# Fitting an antibody to the GST N-terminal domain of GDAP1

The surface this antibody covers runs from a strand and its neighboring loops onto a helical stretch, mixing acidic side chains with leucine, tryptophan and arginine. It belongs to the GST N-terminal domain of mouse ganglioside-induced differentiation-associated protein 1 (GDAP1).

Target sequence: VHLILYHWTHSFSSQKVRLVIAEKALKCEEHDVSLPLSEHNEPWFMRLNSAGEVPVLVHGENIICEATQIIDYLEQTFLDER

Starting antibody Fv: VH: QVQLQESGPGLVKPSETLSLTCTVSGFSVTEYSWHWVRQAPGKGLEWLGVIFYNGKTKYNTPFTSRLTISVDTSKNQFSLKLSSVTAADTAVYYCARRFTSTLDHWGQGTLVTVSS VL: EIVLTQSPDFQSVTPKEKVTITCRASQSVYTYLHWYQQKPDQSPKLLIKHVNRLVSGIPSRFSGSGSGTDFTLTINSLEAEDAATYYCQQSLNLQFTFGQGTKLEIK

Computed backbone of the complex, before any changes:
């Protein structure tokens, strides 16, 4: 099942999630949602996360918001060899 | 499937107003931000402006006094008006959808010629 | 205004060869640099977003690299259908700008 991450490159919260994805060598389709262009307020994004915040992880039908919850989800779902 | 189609007069007289409409299908015009880009014959792409999902607009600096972009939600369309045109405004005009900072869907373009 | 300067303006190329096109920004655009392909009499088509993210359906022979002010589009093994004009575009702010374009022709 395909991983999709909506993030903003300059967000600390987003960078933490991207680090975990990279450390686990997970394939992930990344979409940069630009806060300077107000893309986090667009209706298509608000349907994913009504708080209008990044990051948001989509895994199949699961939509996980907030960096801490996303990291917990990734740790529980994709076991690290170490 | 998102599709965009430009329409409007192909010939406009100098000093008059160029008016184009982009008809959007596959998505509601209220879901995204929508852009106009033009290309003079043999030249590169020139960004004109954007209308946001909420109706706000931003125009490329040289066009701020002449350009109006608007939306008609009942027809699922957005439009461009450029006043006081000259021969320099002859170009192919494109409408486009913005998704995650990029223009990922474009109309086929329509040539507008400014000539007496 | 952020000016994007592409090099070269024009290149005559042989099929199967590797082609590189550069885009230099007048100030850092970080990773907000995108590439479009435009074939004659067609609309521009998005190829690569955010420097190196290949759009679905685009052949893997296309790739992008760079950051900050210096960016490169690479076609690893040129196909005849790749003859087109290529544009870089920045989205750091709402004043979007495009490079002047690089035209590729088949020898």
């Amino acid at each position: 099942v395909h991983l999709i991450l909506y993030h903003w490159t300059h967000s600390f919260s987003s960078q933490k999630v991207r680090l975990v994805i990279a450390e686990k060598a997970l394939k992930c389709e990344e979409h940069d949602v630009s806060l300077p262009l107000s893309e986090h307020n667009e209706p298509w994004f608000m349907r994913l996360n009504s708080a209008g915040e990044v990051p948001v992880l989509v895994h199949g039908e699961n939509i996980i918001c907030e960096a801490t919850q996303i990291i917990d989800y990734l740790e529980q779902t994709f076991l690290d060899e170490r | 499937q998102v599709q965009l189609q430009e329409s409007g007069p192909g010939l406009v007289k100098p000093s008059e107003t160029l008016s184009l409409t982009c008809t959007v299908s596959g998505f509601s015009v209220t879901e995204y931000s929508w852009h106009w880009v033009r290309q003079a014959p043999g030249k590169g792409l020139e960004w004109l402006g954007v209308i946001f999902y909420n109706g706000k607009t931003k125009y490329n600096t040289p066009f701020t006094s002449r350009l109006t972009i608007s939306v008609d939600t009942s027809k699922n369309q957005f439009s461009l008006k450029l006043s006081s045109v000259t021969a320099a405004d002859t170009a192919v005009y494109y409408c486009a959808r913005r998704f995650t900072s990029t223009l990922d869907h474009w109309g086929q373009g329509t040539l507008v010629t400014v000539s007496s | 205004e952020i000016v994007l300067t592409q090099s070269p303006d024009f290149q005559s190329v042989t099929p199967k060869e590797k082609v590189t096109i550069t885009c230099r920004a007048s100030q850092s655009v970080y990773t907000y640099l995108h590439w479009y392909q435009q074939k004659p009499d067609q609309s521009p088509k998005l190829l690569i977003k955010h420097v190196n993210r290949l759009v679905s359906g685009i052949p893997s022979r296309f790739s992008g690299s760079g950051s900050g002010t210096d960016f490169t589009l690479t076609i690893n093994s040129l196909e005849a259908e790749d003859a087109a004009t290529y544009y870089c575009q920045q989205s750091l702010n709402l004043q979007f700008t495009f490079g002047q374009g690089t035209k590729l022709e088949i020898k």

Every interface here is a computed model, and every effect on binding is predicted, not measured. Each trial alters the template, the best design so far. Antibody residues are labeled VH or VL and numbered sequentially along each chain; unlabeled residues belong to the target.

## 1. VL His50 to Val

Changing VL His50 to Val leaves predicted binding essentially unchanged. Either side chain at this CDR-L2 position rests against Asp32, although with valine, VL Tyr30 loses His10 and VL Tyr32 loses Asp32. The template keeps histidine.

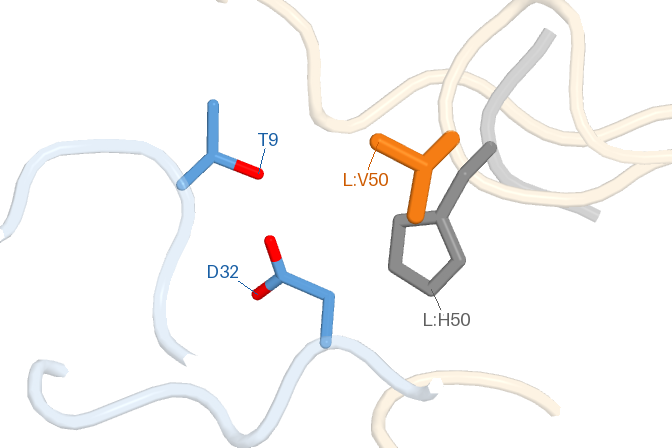
VL His50 (gray) to Val (orange), with target Thr9 and Asp32 in blue. These views use one predicted model apiece and draw its polar contacts as dashes; the description keeps to bonds found in a majority of the models.

## 2. VH Phe99 to Val

Predicted affinity falls sharply when VH Phe99 becomes Val. The CDR-H3 ring lies against His31 and Trp44, whereas the variant cannot be placed reliably on the target. Valine is probably too small to cover these aromatic neighbors.

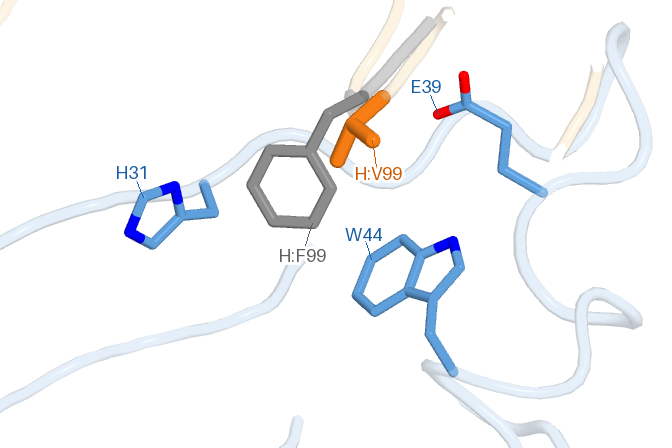
VH Phe99 to Val, with target His31, Glu39 and Trp44.

## 3. VL Arg53 to Gln

With VL Arg53 changed to Gln, predicted binding is slightly improved. The CDR-L2 arginine forms a salt bridge with Glu30 but sits near the positive Arg18. Glutamine only grazes Glu30, so relief from repulsion may just outweigh the lost bridge. This becomes the template.

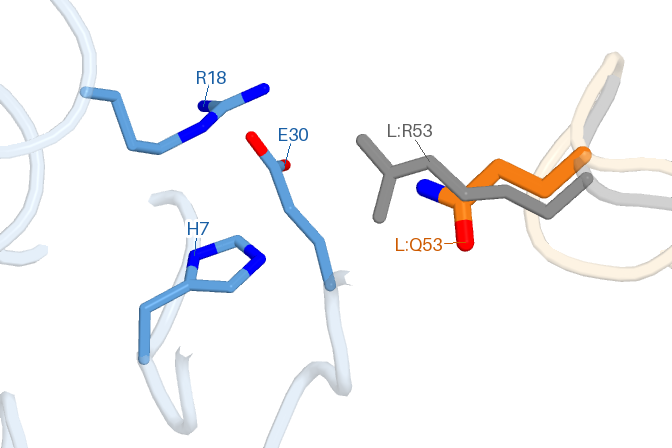
VL Arg53 to Gln, near target His7, Arg18 and Glu30.

## 4. VH Arg98 to Met

Changing VH Arg98 to Met reduces predicted binding. From CDR-H3, arginine forms salt bridges with Glu39 and Glu42, leans on Leu37 and hydrogen-bonds to its backbone. Methionine cannot supply those polar interactions, but without a dependable model of its complex, the cause is uncertain.

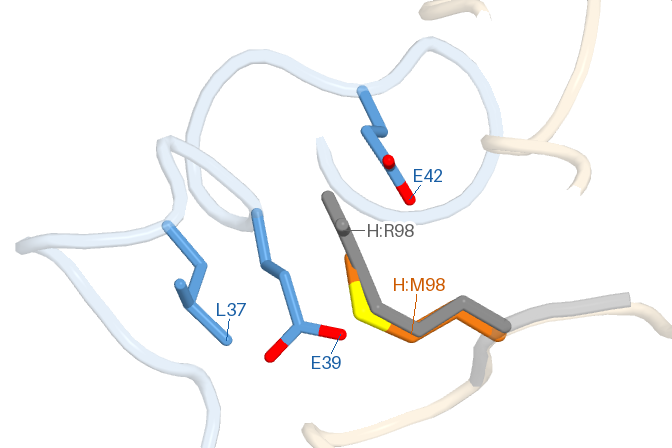
VH Arg98 to Met, with target Leu37, Glu39 and Glu42.

## 5. VH Arg98 to Ile and VL Tyr30 to Ser

When VH Arg98 becomes Ile and VL Tyr30 becomes Ser, predicted affinity decreases. Isoleucine gives up the salt bridges and hardly reaches Glu39, while the CDR-L1 serine trades packing on His10 for a hydrogen bond. VH Ser101 gains a bond to Glu39, and VL Phe96 loses Leu37. Neither change can be blamed alone.

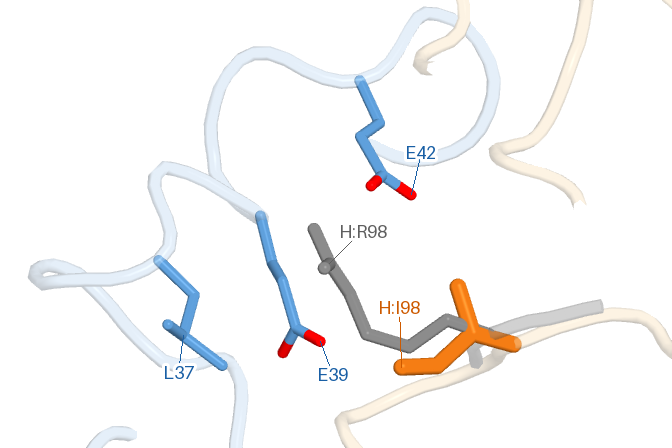
VH Arg98 to Ile, with target Leu37, Glu39 and Glu42.

## 6. VH Glu31 to Val

Predicted binding is reduced by changing VH Glu31 to Val. This CDR-H1 position exchanges its salt bridge with Arg47 for nonpolar contact with Trp44, and CDR-H3 loses packing against Leu37 and Asp32. The charge pair appears to be worth more than the new contact.

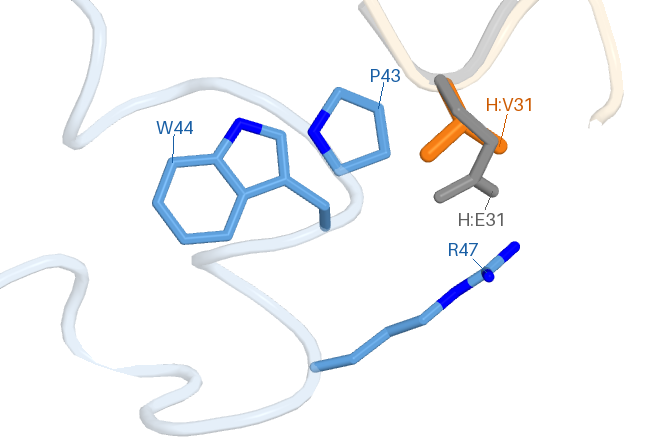
VH Glu31 to Val, beside target Pro43, Trp44 and Arg47.

## 7. VL Leu92 to Asn

Changing VL Leu92 to Asn improves predicted binding, and the template takes it up. The CDR-L3 leucine merely brushes Pro36, and asparagine makes no lasting target contact, so the contacts do not explain the gain.

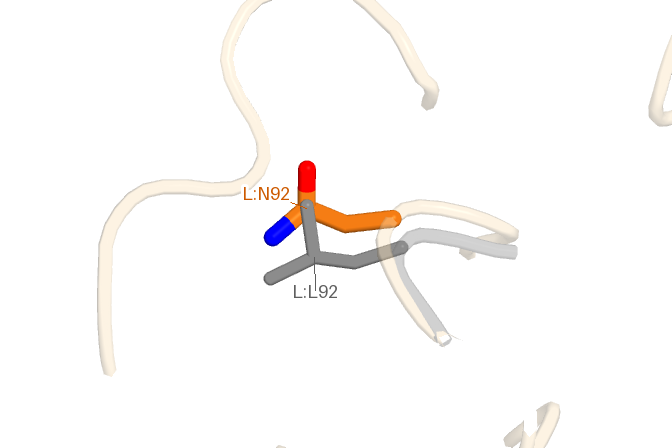
VL Leu92 to Asn, with no target residue close enough to draw.

## 8. VL Thr31 to Asp

With VL Thr31 changed to Asp, predicted affinity probably falls. A faint CDR-L1 contact with Thr9 becomes a hydrogen bond, but the new negative charge lies near Asp32. Repulsion may outweigh the bond, and threonine stays.

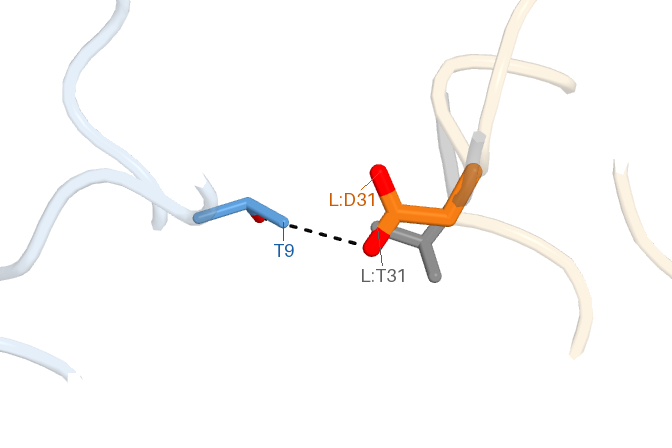
VL Thr31 to Asp, next to target Thr9.

## 9. VH Thr100 to Arg and VL Ser91 to Phe

Changing VH Thr100 to Arg together with VL Ser91 to Phe greatly reduces predicted binding. The CDR-H3 threonine nestles against His31, Asp32 and Trp44, and the CDR-L3 serine skims Leu37. The variant has no trustworthy bound arrangement, perhaps because one or both larger side chains crowd the interface.

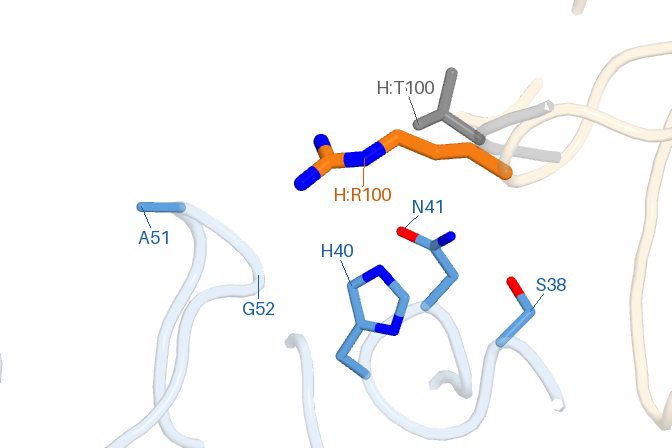
VH Thr100 to Arg, with the old binder overlaid on the new pose near target Ser38, His40, Asn41, Ala51 and Gly52.

## 10. VH Arg98 to Leu and VL Phe96 to Leu

Predicted affinity rises when VH Arg98 and VL Phe96 both become Leu. VH Leu98 gives up the salt bridges but fits against Leu37 and Glu39, while VL Leu96, in CDR-L3, keeps little of the ring's contact with Leu37.

Nearby, VH Glu31 now meets Pro43, VH Ser33 switches to bonding Glu42 through its own backbone, and VH Thr100 loses Trp44 but bonds Glu39 through its backbone. The loops may be settling into a better fit, though neither change is tested alone. Both enter the template.

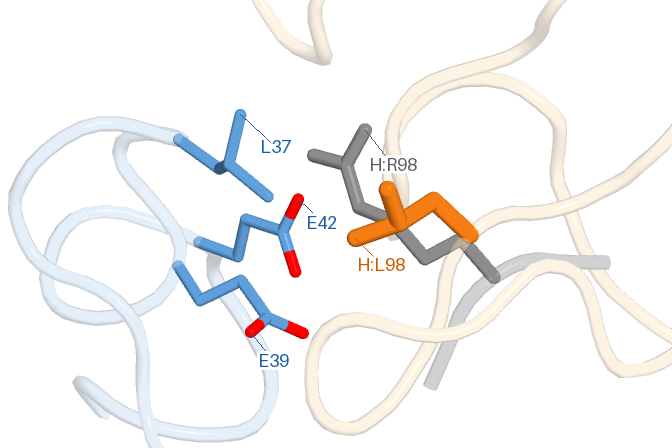
VH Arg98 to Leu, with target Leu37, Glu39 and Glu42.

## 11. VH Leu98 to Trp

Changing VH Leu98 to Trp makes predicted affinity fall steeply. Tryptophan still touches Leu37 and Glu39 and even hydrogen-bonds to the latter. However, VH Glu31 loses Pro43, VH Phe52 loses Ser38, and VH Ser33 reverts to its earlier bond with Glu42. The bulk may displace neighboring loops.

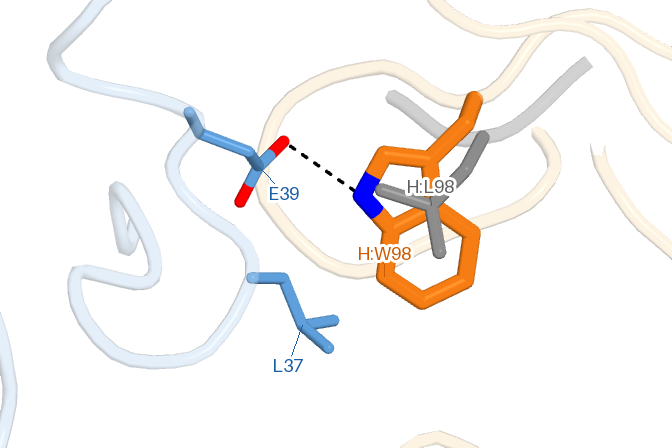
VH Leu98 to Trp, with target Leu37 and Glu39.

## 12. VH Glu31 to Phe

When VH Glu31 becomes Phe, predicted binding is strongly reduced. The ring lies against Pro43 and Arg47 but cannot reproduce glutamate's salt bridge to Arg47 or its hydrogen bond to the Trp44 backbone. Packing again seems a poor substitute.

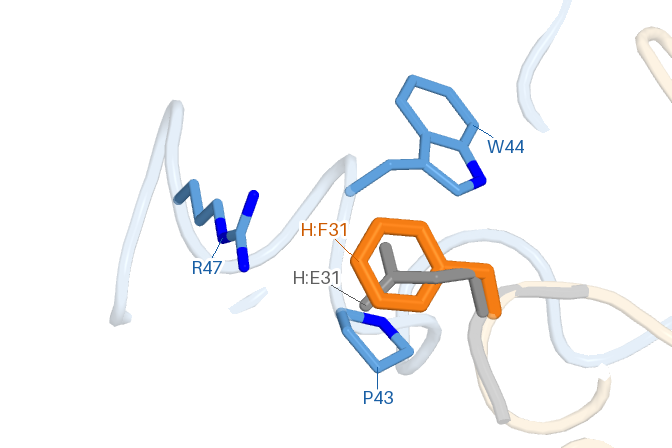
VH Glu31 to Phe, beside target Pro43, Trp44 and Arg47.

## 13. VH Glu31 to Lys

Predicted affinity decreases sharply on changing VH Glu31 to Lys. No convincing complex emerges, plausibly because Arg47 would now face a positive charge in place of its salt-bridge partner.

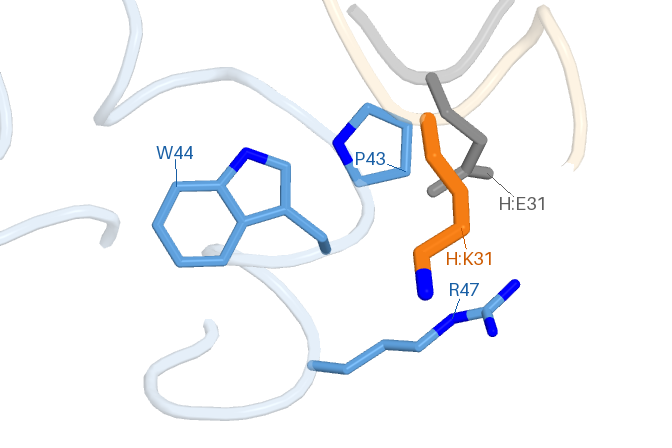
VH Glu31 to Lys, with target Pro43, Trp44 and Arg47.

## 14. VH Leu98 to Gln

Changing VH Leu98 to Gln greatly reduces predicted binding. Glutamine keeps the Leu37 contact and replaces packing on Glu39 with a hydrogen bond. VH Glu31, VH Ser33 and VH Phe52 lose the same contacts as with tryptophan, suggesting that leucine's fit matters more than an added bond.

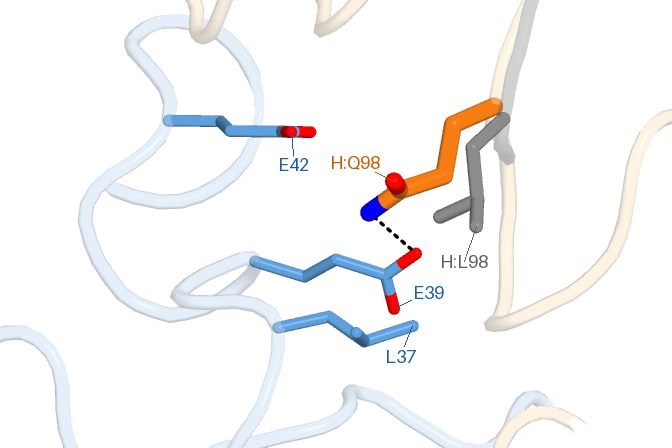
VH Leu98 to Gln, with target Leu37, Glu39 and Glu42.

## 15. VH Glu31 to Asn and VH Phe99 to Thr

With VH Glu31 changed to Asn and VH Phe99 to Thr, predicted affinity falls. Asparagine makes only glancing contacts with Arg47 and its neighbors, and threonine leaves Trp44, scarcely reaching Glu39. Both losses echo earlier trials, but their shares cannot be separated.

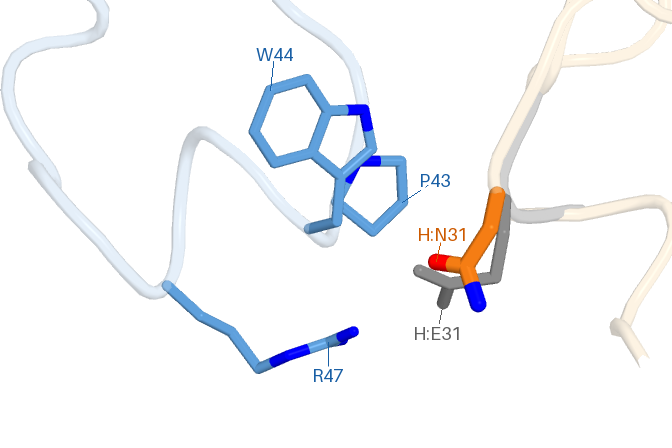
VH Glu31 to Asn, near target Pro43, Trp44 and Arg47.

## 16. VL Tyr32 to Phe

Predicted binding is much reduced when VL Tyr32 becomes Phe. The CDR-L1 ring still sits against Thr9 and Asp32 and touches Trp8, but the hydrogen bonds to these residues vanish. VH Ser101 also loses bonds to the Asp32 and Glu39 side chains. The tyrosine hydroxyl seems to organize a polar network.

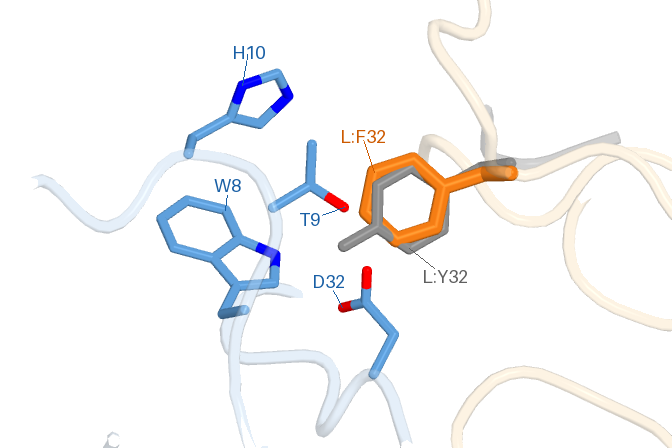
VL Tyr32 to Phe, among target Trp8, Thr9, His10 and Asp32.

## 17. VH Tyr53 to Lys

Changing VH Tyr53 to Lys brings a large decrease in predicted affinity. The CDR-H2 tyrosine spans Asn41, Glu42 and Pro43, whereas lysine holds only Pro43 and forms no salt bridge with Glu42. A flexible chain apparently cannot replace the broad ring.

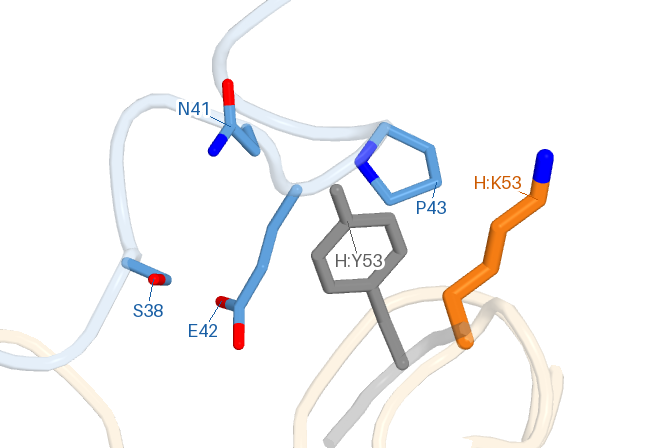
VH Tyr53 to Lys, with target Ser38, Asn41, Glu42 and Pro43.

## The resulting design

The template from trial 10 is the best overall, carrying VH Arg98 to Leu, VL Arg53 to Gln, VL Leu92 to Asn and VL Phe96 to Leu. Its predicted binding is greatly improved over the start, with moderate confidence in the modelled interface.

Final sequences: VH: QVQLQESGPGLVKPSETLSLTCTVSGFSVTEYSWHWVRQAPGKGLEWLGVIFYNGKTKYNTPFTSRLTISVDTSKNQFSLKLSSVTAADTAVYYCARLFTSTLDHWGQGTLVTVSS VL: EIVLTQSPDFQSVTPKEKVTITCRASQSVYTYLHWYQQKPDQSPKLLIKHVNQLVSGIPSRFSGSGSGTDFTLTINSLEAEDAATYYCQQSNNLQLTFGQGTKLEIK

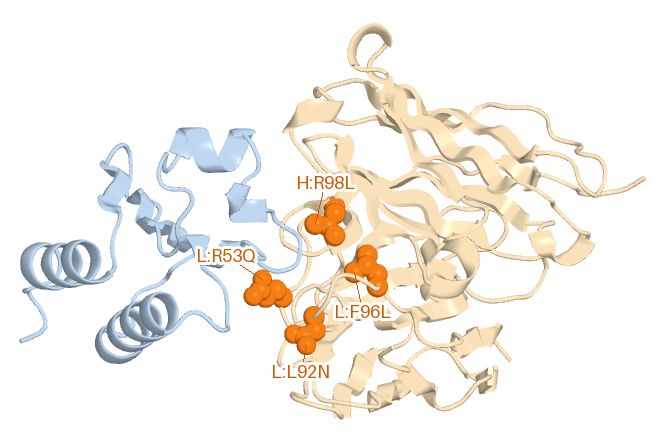
The whole final complex, with the target pale blue, the antibody pale orange and side chains that differ from the start as orange spheres.

## What this target wants

The predictions favor an acidic VH Glu31 facing Arg47, aromatic rings at VH Phe99 against Trp44 and VH Tyr53 across Asn41 to Pro43, and VL Tyr32 with its hydroxyl among Trp8, Thr9 and Asp32.

Beside Leu37 and Glu39, they favor VH Leu98 in company with VL Leu96. This is no general taste for hydrophobic side chains: with VL Phe96 present, methionine does worse than arginine, as does isoleucine in a paired change. At the edges, the preference is for neutral, polar VL Asn92 and, slightly, VL Gln53.

The models argue against like charges near Arg47, and more tentatively near Arg18 and Asp32. They also disfavor enlarging VH Thr100 and VL Ser91 together, or trading VH Leu98 for a side chain that gains a hydrogen bond while neighboring loops lose their contacts.